# Reading an antibody interface with a DUF1818 protein

The target is a DUF1818 domain-containing protein from Synechococcales: MQAEGAGWRLAVDPSRDGYQALIGGEGWAIELSLEELASLSALCVRLQEQHLAIADQLMAEEVIEIALERGPWWLELSGDRERWGLRFVLSSPNGRGAEGMWQPPASGELCLALAKAGSF

The starting binder is an antibody Fv: VH: QVQLVQSGAEVKKPGASVKVSCKAFGYTFTSPLMHWVRQAPGQGLEWVGWIEPKSGEANYAQKFQGRVTMTRDTSISTAYMELSRLRSDDTAVYYCARGNINSSRLAIWGQGTMVTVSS VL: DIQMTQSPSSVSASVGDRVTIACRASESVRFLLNWYQQRPGKAPQLLIYAIPFLKSGVPSRFSGSGSGTDFTLTINSLQPEDFATYYCQQDRSYPLTFGGGTKLEIK

The two are predicted to dock like this:
Amino acid sequence: MQAEGAGWRLAVDPSRDGYQALIGGEGWAIELSLEELASLSALCVRLQEQHLAIADQLMAEEVIEIALERGPWWLELSGDRERWGLRFVLSSPNGRGAEGMWQPPASGELCLALAKAGSF
Amino acid sequence: QVQLVQSGAEVKKPGASVKVSCKAFGYTFTSPLMHWVRQAPGQGLEWVGWIEPKSGEANYAQKFQGRVTMTRDTSISTAYMELSRLRSDDTAVYYCARGNINSSRLAIWGQGTMVTVSS
Amino acid sequence: DIQMTQSPSSVSASVGDRVTIACRASESVRFLLNWYQQRPGKAPQLLIYAIPFLKSGVPSRFSGSGSGTDFTLTINSLQPEDFATYYCQQDRSYPLTFGGGTKLEIK
Repeated sequence: MQAEGAGWRLAVDPSRDGYQALIGGEGWAIELSLEELASLSALCVRLQEQHLAIADQLMAEEVIEIALERGPWWLELSGDRERWGLRFVLSSPNGRGAEGMWQPPASGELCLALAKAGSF
Repeated sequence: QVQLVQSGAEVKKPGASVKVSCKAFGYTFTSPLMHWVRQAPGQGLEWVGWIEPKSGEANYAQKFQGRVTMTRDTSISTAYMELSRLRSDDTAVYYCARGNINSSRLAIWGQGTMVTVSS
Repeated sequence: DIQMTQSPSSVSASVGDRVTIACRASESVRFLLNWYQQRPGKAPQLLIYAIPFLKSGVPSRFSGSGSGTDFTLTINSLQPEDFATYYCQQDRSYPLTFGGGTKLEIK
């Protein structure tokens, strides 16, 4: 499975040894295990749910920041009621780490792709 | 513009109470936690506690439990911290600071309120 | 409670220097470590959060690194406005705790 758009990329090959997934942005990519990918996907869903729960209460142009952790991930949604980006830190138990971000609309498009990848 | 504006300096005697206010501008007051942090003259920063403006729920550092009360008035976007049975070592600048959703990094600070406790 | 230890407690430096400030937590805070700058007579200001992320408007000469228990704030090419006190802070668990501060002074 492969999907990409401006500023984002997702590939999943369950048959690979080691790291079955790849995510990326503009000029960067990191490999992930399926477990790391699943945790990231779950965080994207939770952040979007929390954003949706308060979006209609925000003032026009008000910026909100929502952060969550799951497994090796710290993930933050930042933006207004309509447009938001994502930032992450990955800190795996084996010492592997990464950091990055997706700006809108890449952030939302990646979240949709992650949700679809989970249905394979 | 997101801003926190605090009440003015206070001078109190030992055993008295003080109530500091913190008025929020430019954001939805009920969403993030409001924290209180103090700094004694020449010293570092010390967390006092937080209040959740939506519910009115508060959580205090153990050191202040029983002497501090945090409240708010959502109709005027204002948080309050009251510290009772004041001692000379409560002399400090008291700051309100706004956290983020699910995160306690303190991105927005009030200007501080000097509370002096002297006999 | 998680205790935060900063070193050094003070440092003298010149404009243009590179300065590093260390912060150590008594137990893992993973990536929930923030840095603040406080100029004399002013409120603290958030500088860096969740290790590497600069708050909006913070110059790129500031950087944060580390994980778990050991963290570093680096200031490259020191500017006159950078002479201030710096605090680390963990937000892994309550009570929130700060390092003792590092005062950066002009040599």

HC and LC mark the binder's heavy and light chains. Numbering runs sequentially along each chain shown.

The site on the target centers on strand residues Ile64 to Glu69, together with Trp74, Glu76, Arg87, Val89 and Glu99. It also takes in helical Gln50, Ile54 and Gln57, and a loop bearing Met59 and Glu62.

All structures and effects on binding here are computed, not measured. Each candidate adds a mutation to the template, the best design so far, and is compared with it.

## Candidate 1: LC F31K

What happens when lysine replaces this CDR-L1 phenylalanine?

Result: The mutation is predicted to weaken binding. LC Phe31 nestles against target Glu69, Trp73, Trp74, Val89 and Ser91. The lysine variant cannot be placed reliably, but a flexible, charged chain is probably a poor substitute for a ring on this largely nonpolar patch.

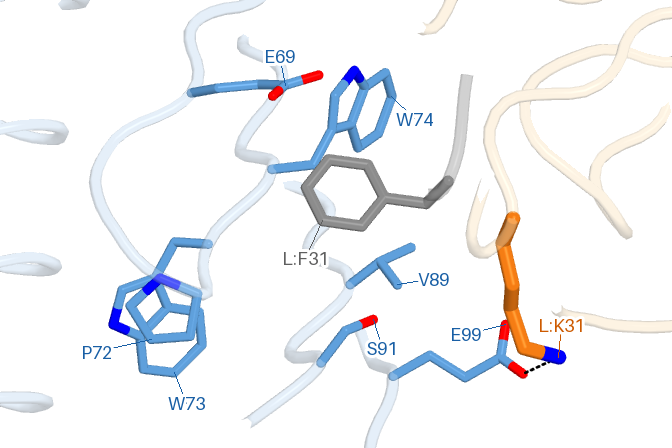
LC F31K with the old side chain in gray, the new in orange, and target residues including Trp73, Trp74 and Val89 in blue. In every panel, a dashed line is a polar contact in that particular model; only those that persist from model to model count as bonds in the text.

## Candidate 2: HC N102K

Can lysine stand in for this CDR-H3 asparagine?

Result: This candidate is a poorer predicted binder. HC Asn102 hydrogen-bonds to target Gln50 and the Ala67 backbone while resting on Leu68. Lysine's contacts are uncertain, though it likely cannot mimic a short amide that both donates and accepts hydrogen bonds.

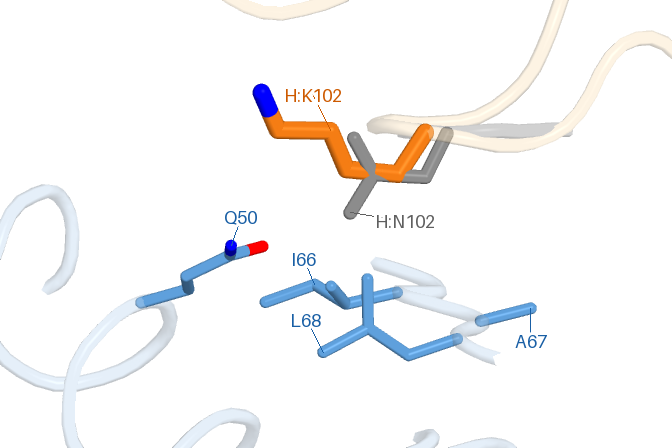
HC N102K beside target Gln50, Ile66, Ala67 and Leu68.

## Candidate 3: HC N100S

How does a smaller polar residue fare nearby in CDR-H3?

Result: The calculation disfavors serine. HC Asn100 forms a hydrogen bond with target Glu65. Serine may be too short to reach it, but there is no dependable pose to confirm this.

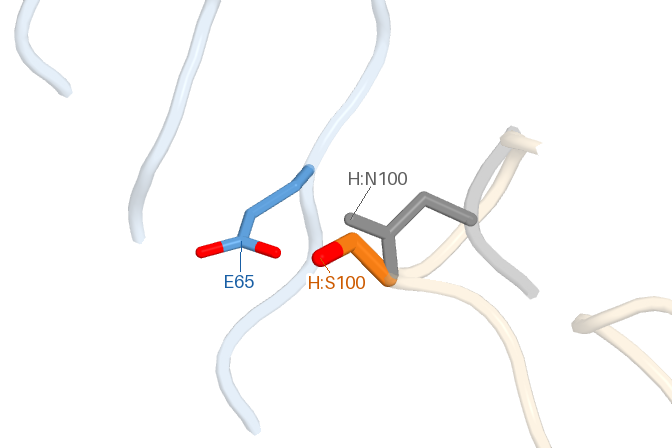
HC N100S, laid onto the template's pose, near target Glu65.

## Candidate 4: LC P52K

What follows from exchanging proline for lysine in CDR-L2?

Result: The mutation is predicted to strengthen binding, and it joins the template. Proline lies against target Val89 and Glu99, whereas lysine only grazes Glu99. Attraction between opposite charges may help. However, HC Ile101 loses its backbone hydrogen bonds with target Glu65 and Ala67, so the contacts do not fully explain the gain.

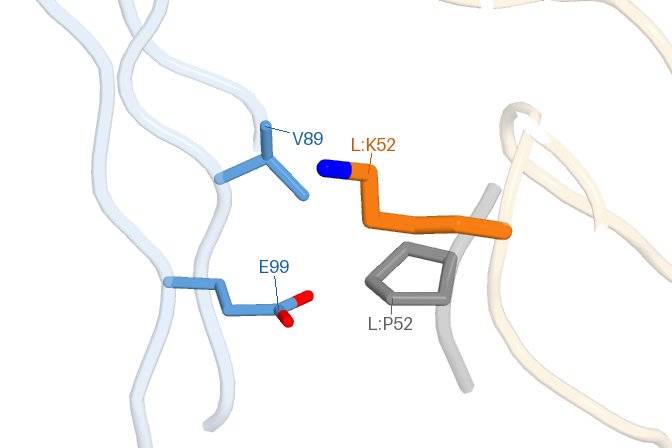
LC P52K with target Val89 and Glu99.

## Candidate 5: HC S31V

How does valine compare with serine in CDR-H1?

Result: This is a far better predicted binder and becomes the template. Serine hardly reaches target Ile54, while valine packs against it. The branched hydrocarbon probably shields this nonpolar spot on the helix from water better than a small hydroxyl side chain can.

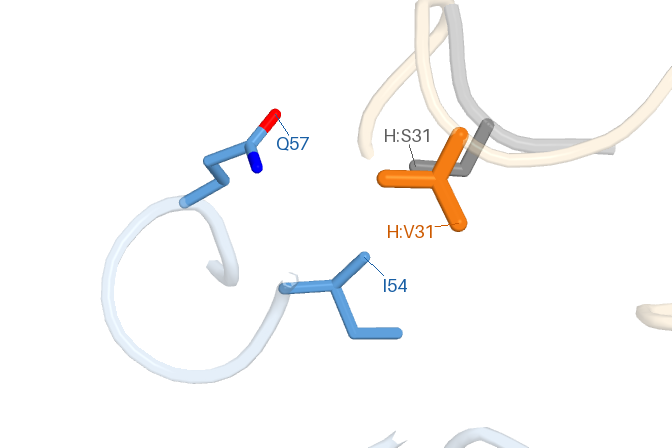
HC S31V next to target Ile54 and Gln57.

## Candidate 6: HC Y27R

What does arginine do in place of this CDR-H1 tyrosine?

Result: It is predicted to destabilize the complex greatly. Tyrosine makes only glancing contact with target Met59 and Glu62. Arginine adds a hydrogen bond to the target's Val63 backbone, but LC Phe31 loses its packing on target Pro72. The ring may support the shape of CDR-H1, a role that target contacts would not reveal.

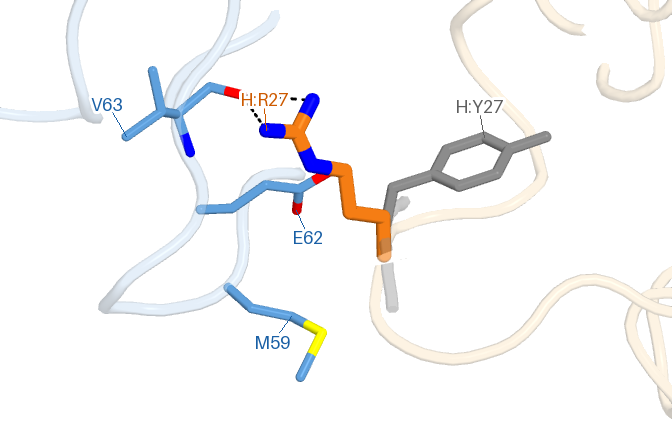
HC Y27R near target Met59, Glu62 and Val63.

## Candidate 7: HC S103D

What is the effect of a negative charge at this CDR-H3 position?

Result: Aspartate is predicted to be helpful and is carried forward. Serine has no lasting target contact, and aspartate merely brushes target Ala67. Meanwhile, HC Asn100 moves its hydrogen bond from the side chain of target Glu65 to its backbone, and LC Tyr49 gains packing on target Glu76. The benefit may therefore be indirect.

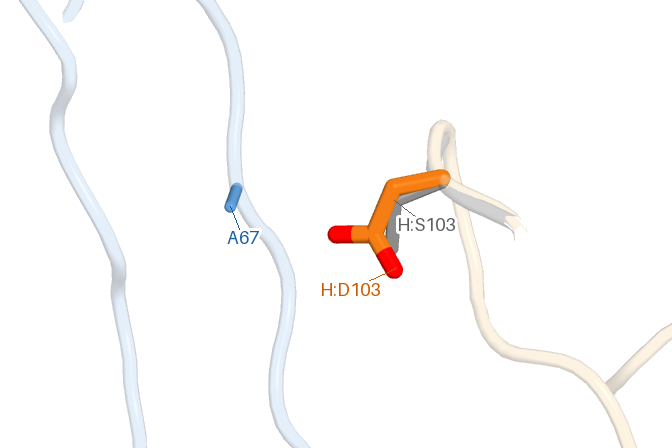
HC S103D beside target Ala67.

## Candidate 8: HC T28Y

Does tyrosine suit this threonine's place in CDR-H1?

Result: Binding is predicted to weaken. HC Thr28 packs against target Gln57, hydrogen-bonds to its backbone, and bonds to target Glu62 through both its own backbone and its hydroxyl. Tyrosine keeps the packing and the backbone bond to Glu62, but switches to the Gln57 side chain. It loses the hydroxyl bond to Glu62, a likely cost.

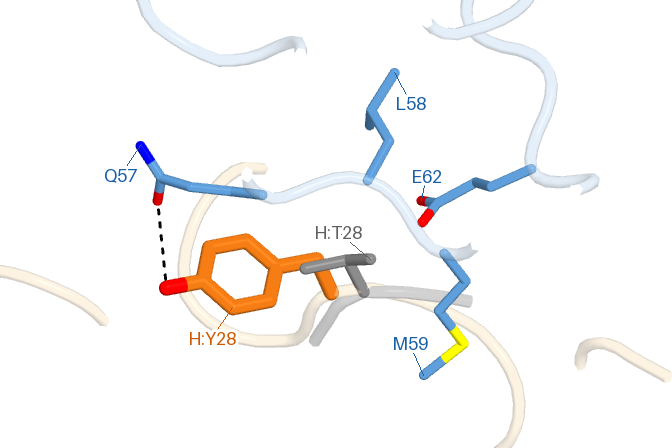
HC T28Y with target Gln57, Leu58, Met59 and Glu62.

## Candidate 9: LC A50Y

What if this CDR-L2 alanine becomes aromatic?

Result: The calculation strongly disfavors the change. Both residues sit against target Trp74. With tyrosine, however, LC Arg30 loses its packing on target Glu69 and its hydrogen bond to the Gly71 backbone, and LC Phe31 loses its backbone bond to Glu69. The added bulk seems to displace neighboring CDR-L1.

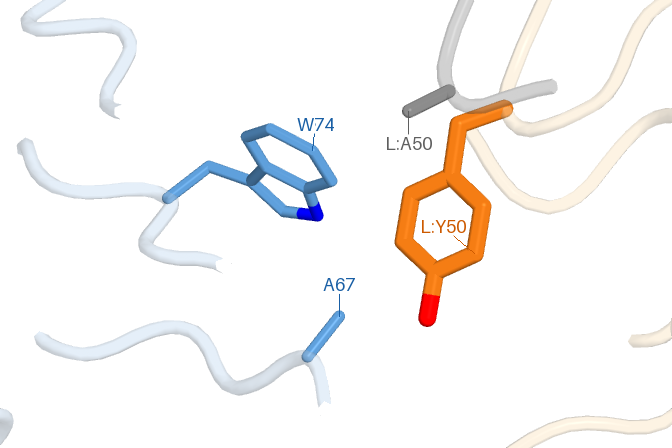
LC A50Y near target Ala67 and Trp74.

## Candidate 10: HC T28H

Can histidine take over from threonine in CDR-H1?

Result: The mutation is predicted to be harmful. Histidine retains threonine's contacts except the side-chain hydrogen bond to target Glu62. Tyrosine loses that bond too, which suggests that the position of threonine's hydroxyl matters.

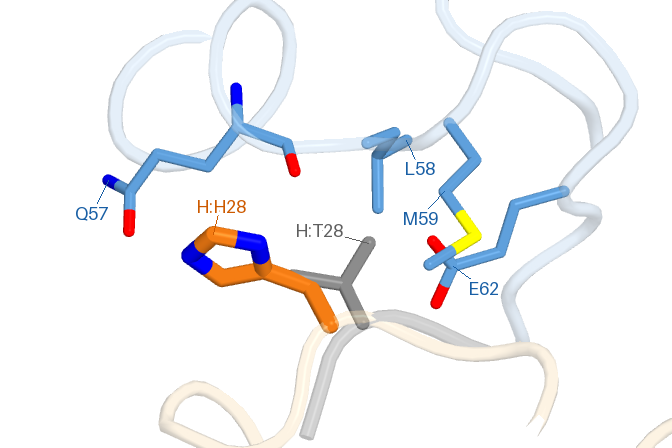
HC T28H beside target Gln57 and Glu62.

## Candidate 11: HC D103W

How does tryptophan compare with the template's CDR-H3 aspartate?

Result: It makes a much poorer predicted binder. Where aspartate scarcely meets the target, tryptophan packs against Ala67 and Leu68 and hydrogen-bonds to the Ala67 backbone. Yet target Glu69 loses its bond with the LC Phe31 backbone and its packing with LC Leu32. These losses may outweigh the local gains.

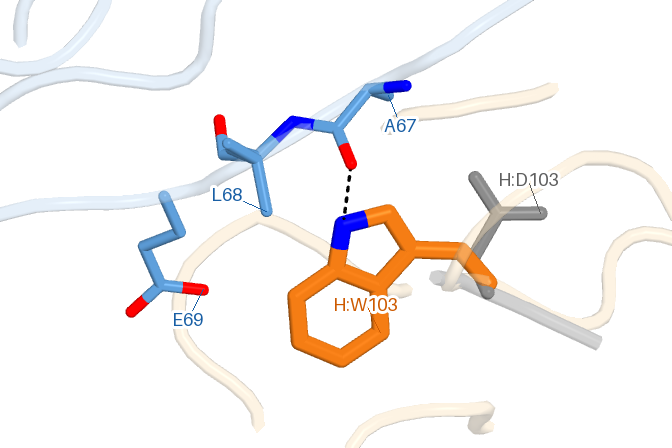
HC D103W with target Ala67, Leu68 and Glu69.

## Candidate 12: HC N102R

What comes of swapping this CDR-H3 asparagine for arginine?

Result: Arginine is predicted to destabilize the complex. It lies along target Gln50, Ile66 and Leu68, but lacks both of asparagine's hydrogen bonds and brings its charge near target Arg46, probably causing repulsion. Elsewhere, HC Ile101 gains packing on target Ile54, while HC Thr28 loses packing on target Gln57.

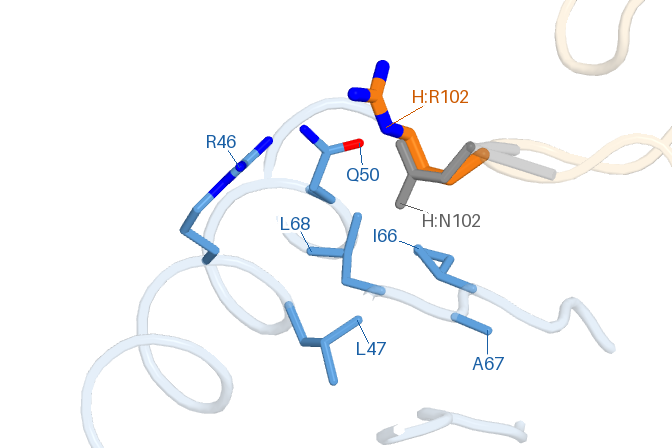
HC N102R among target Arg46, Gln50, Ile66 and Leu68.

## Candidate 13: LC F53Q

What changes when glutamine replaces phenylalanine in CDR-L2?

Result: The mutation is predicted to be harmless but brings no clear gain, so the template keeps phenylalanine. Glutamine still packs against target Trp74 and Arg87. Its new hydrogen bond to Arg87 may offset the loss of contact with target Val89 and of the LC Phe31 backbone bond to target Glu69.

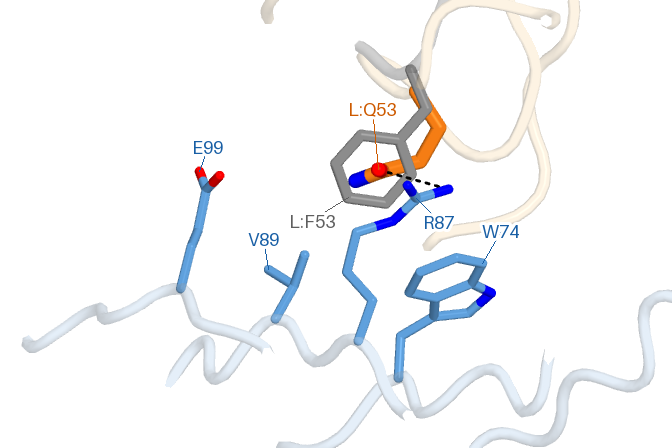
LC F53Q near target Trp74, Arg87 and Val89.

## Candidate 14: HC Y27P

How does CDR-H1 respond to proline in place of tyrosine?

Result: Binding is predicted to weaken sharply. Proline packs more fully against target Met59 and Glu62, but HC Thr28 loses its hydrogen bond to the target's Gln57 backbone and its own backbone bond to Glu62. As with arginine, removing the tyrosine may alter the loop's shape.

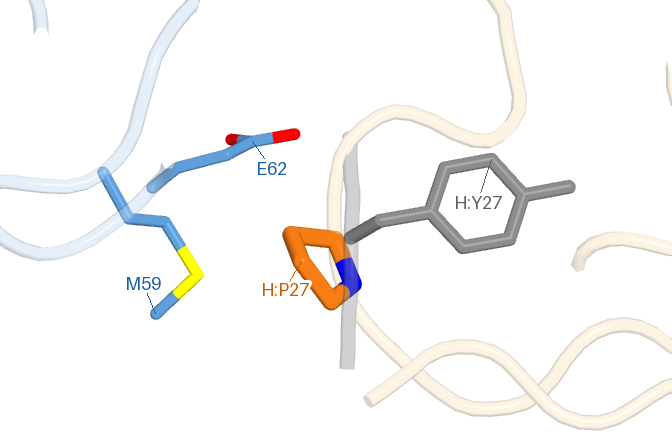
HC Y27P next to target Met59 and Glu62.

## Candidate 15: HC N102I

Does nonpolar isoleucine suit this asparagine's place in CDR-H3?

Result: It is heavily disfavored by the calculation. Isoleucine rests on target Ile66 and Leu68, but its side chain cannot hydrogen-bond to Gln50 or Ala67, and the binder shifts position. All three replacements here point to asparagine's amide as a likely anchor.

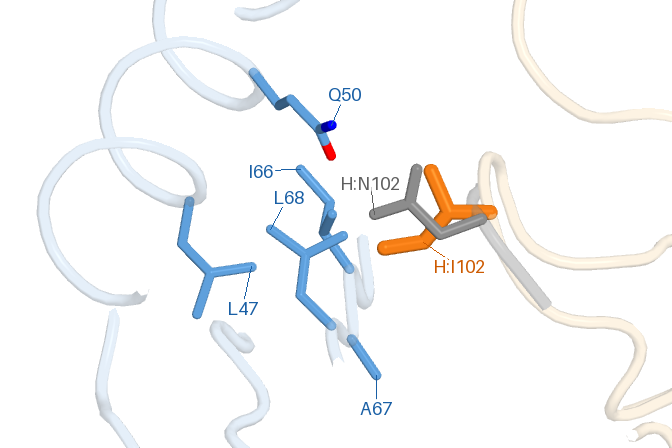
HC N102I with target Gln50, Ile66, Ala67 and Leu68.

## The final design

Candidate 7 is the overall best, combining LC P52K, HC S31V and HC S103D: VH: QVQLVQSGAEVKKPGASVKVSCKAFGYTFTVPLMHWVRQAPGQGLEWVGWIEPKSGEANYAQKFQGRVTMTRDTSISTAYMELSRLRSDDTAVYYCARGNINDSRLAIWGQGTMVTVSS VL: DIQMTQSPSSVSASVGDRVTIACRASESVRFLLNWYQQRPGKAPQLLIYAIKFLKSGVPSRFSGSGSGTDFTLTINSLQPEDFATYYCQQDRSYPLTFGGGTKLEIK

It is a far better predicted binder than the starting design. In its confidently modelled interface, LC Lys52 forms a salt bridge with target Glu99.

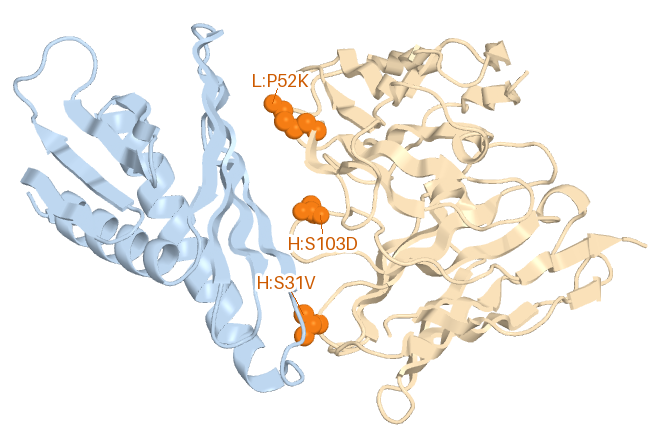
The final complex, with the target in pale blue, the binder in pale orange and the mutated side chains as orange spheres.

## What this target wants from a binder

The predictions favor nonpolar side chains on the target's nonpolar patches: aromatic LC Phe31 on Trp73, Trp74 and Val89, and HC Val31 on Ile54. They also favor short polar side chains for hydrogen bonding, with HC Thr28 at target Gln57 and Glu62, HC Asn100 at Glu65, and HC Asn102 at Gln50 and Ala67.

Positive charges pair with the target's glutamates: LC Lys52 with Glu99, LC Arg30 with Glu69, and HC Arg105 with Glu65 and Glu76, although neither arginine is varied here. Aspartate is preferred at HC 103, while LC 53 accepts phenylalanine or glutamine.

The calculations argue against bulky rings at LC 50 or HC 103, positive or nonpolar side chains at HC 102, and replacing HC Tyr27. Added local contact is no guarantee of stronger predicted binding, especially when neighboring residues lose their hydrogen bonds.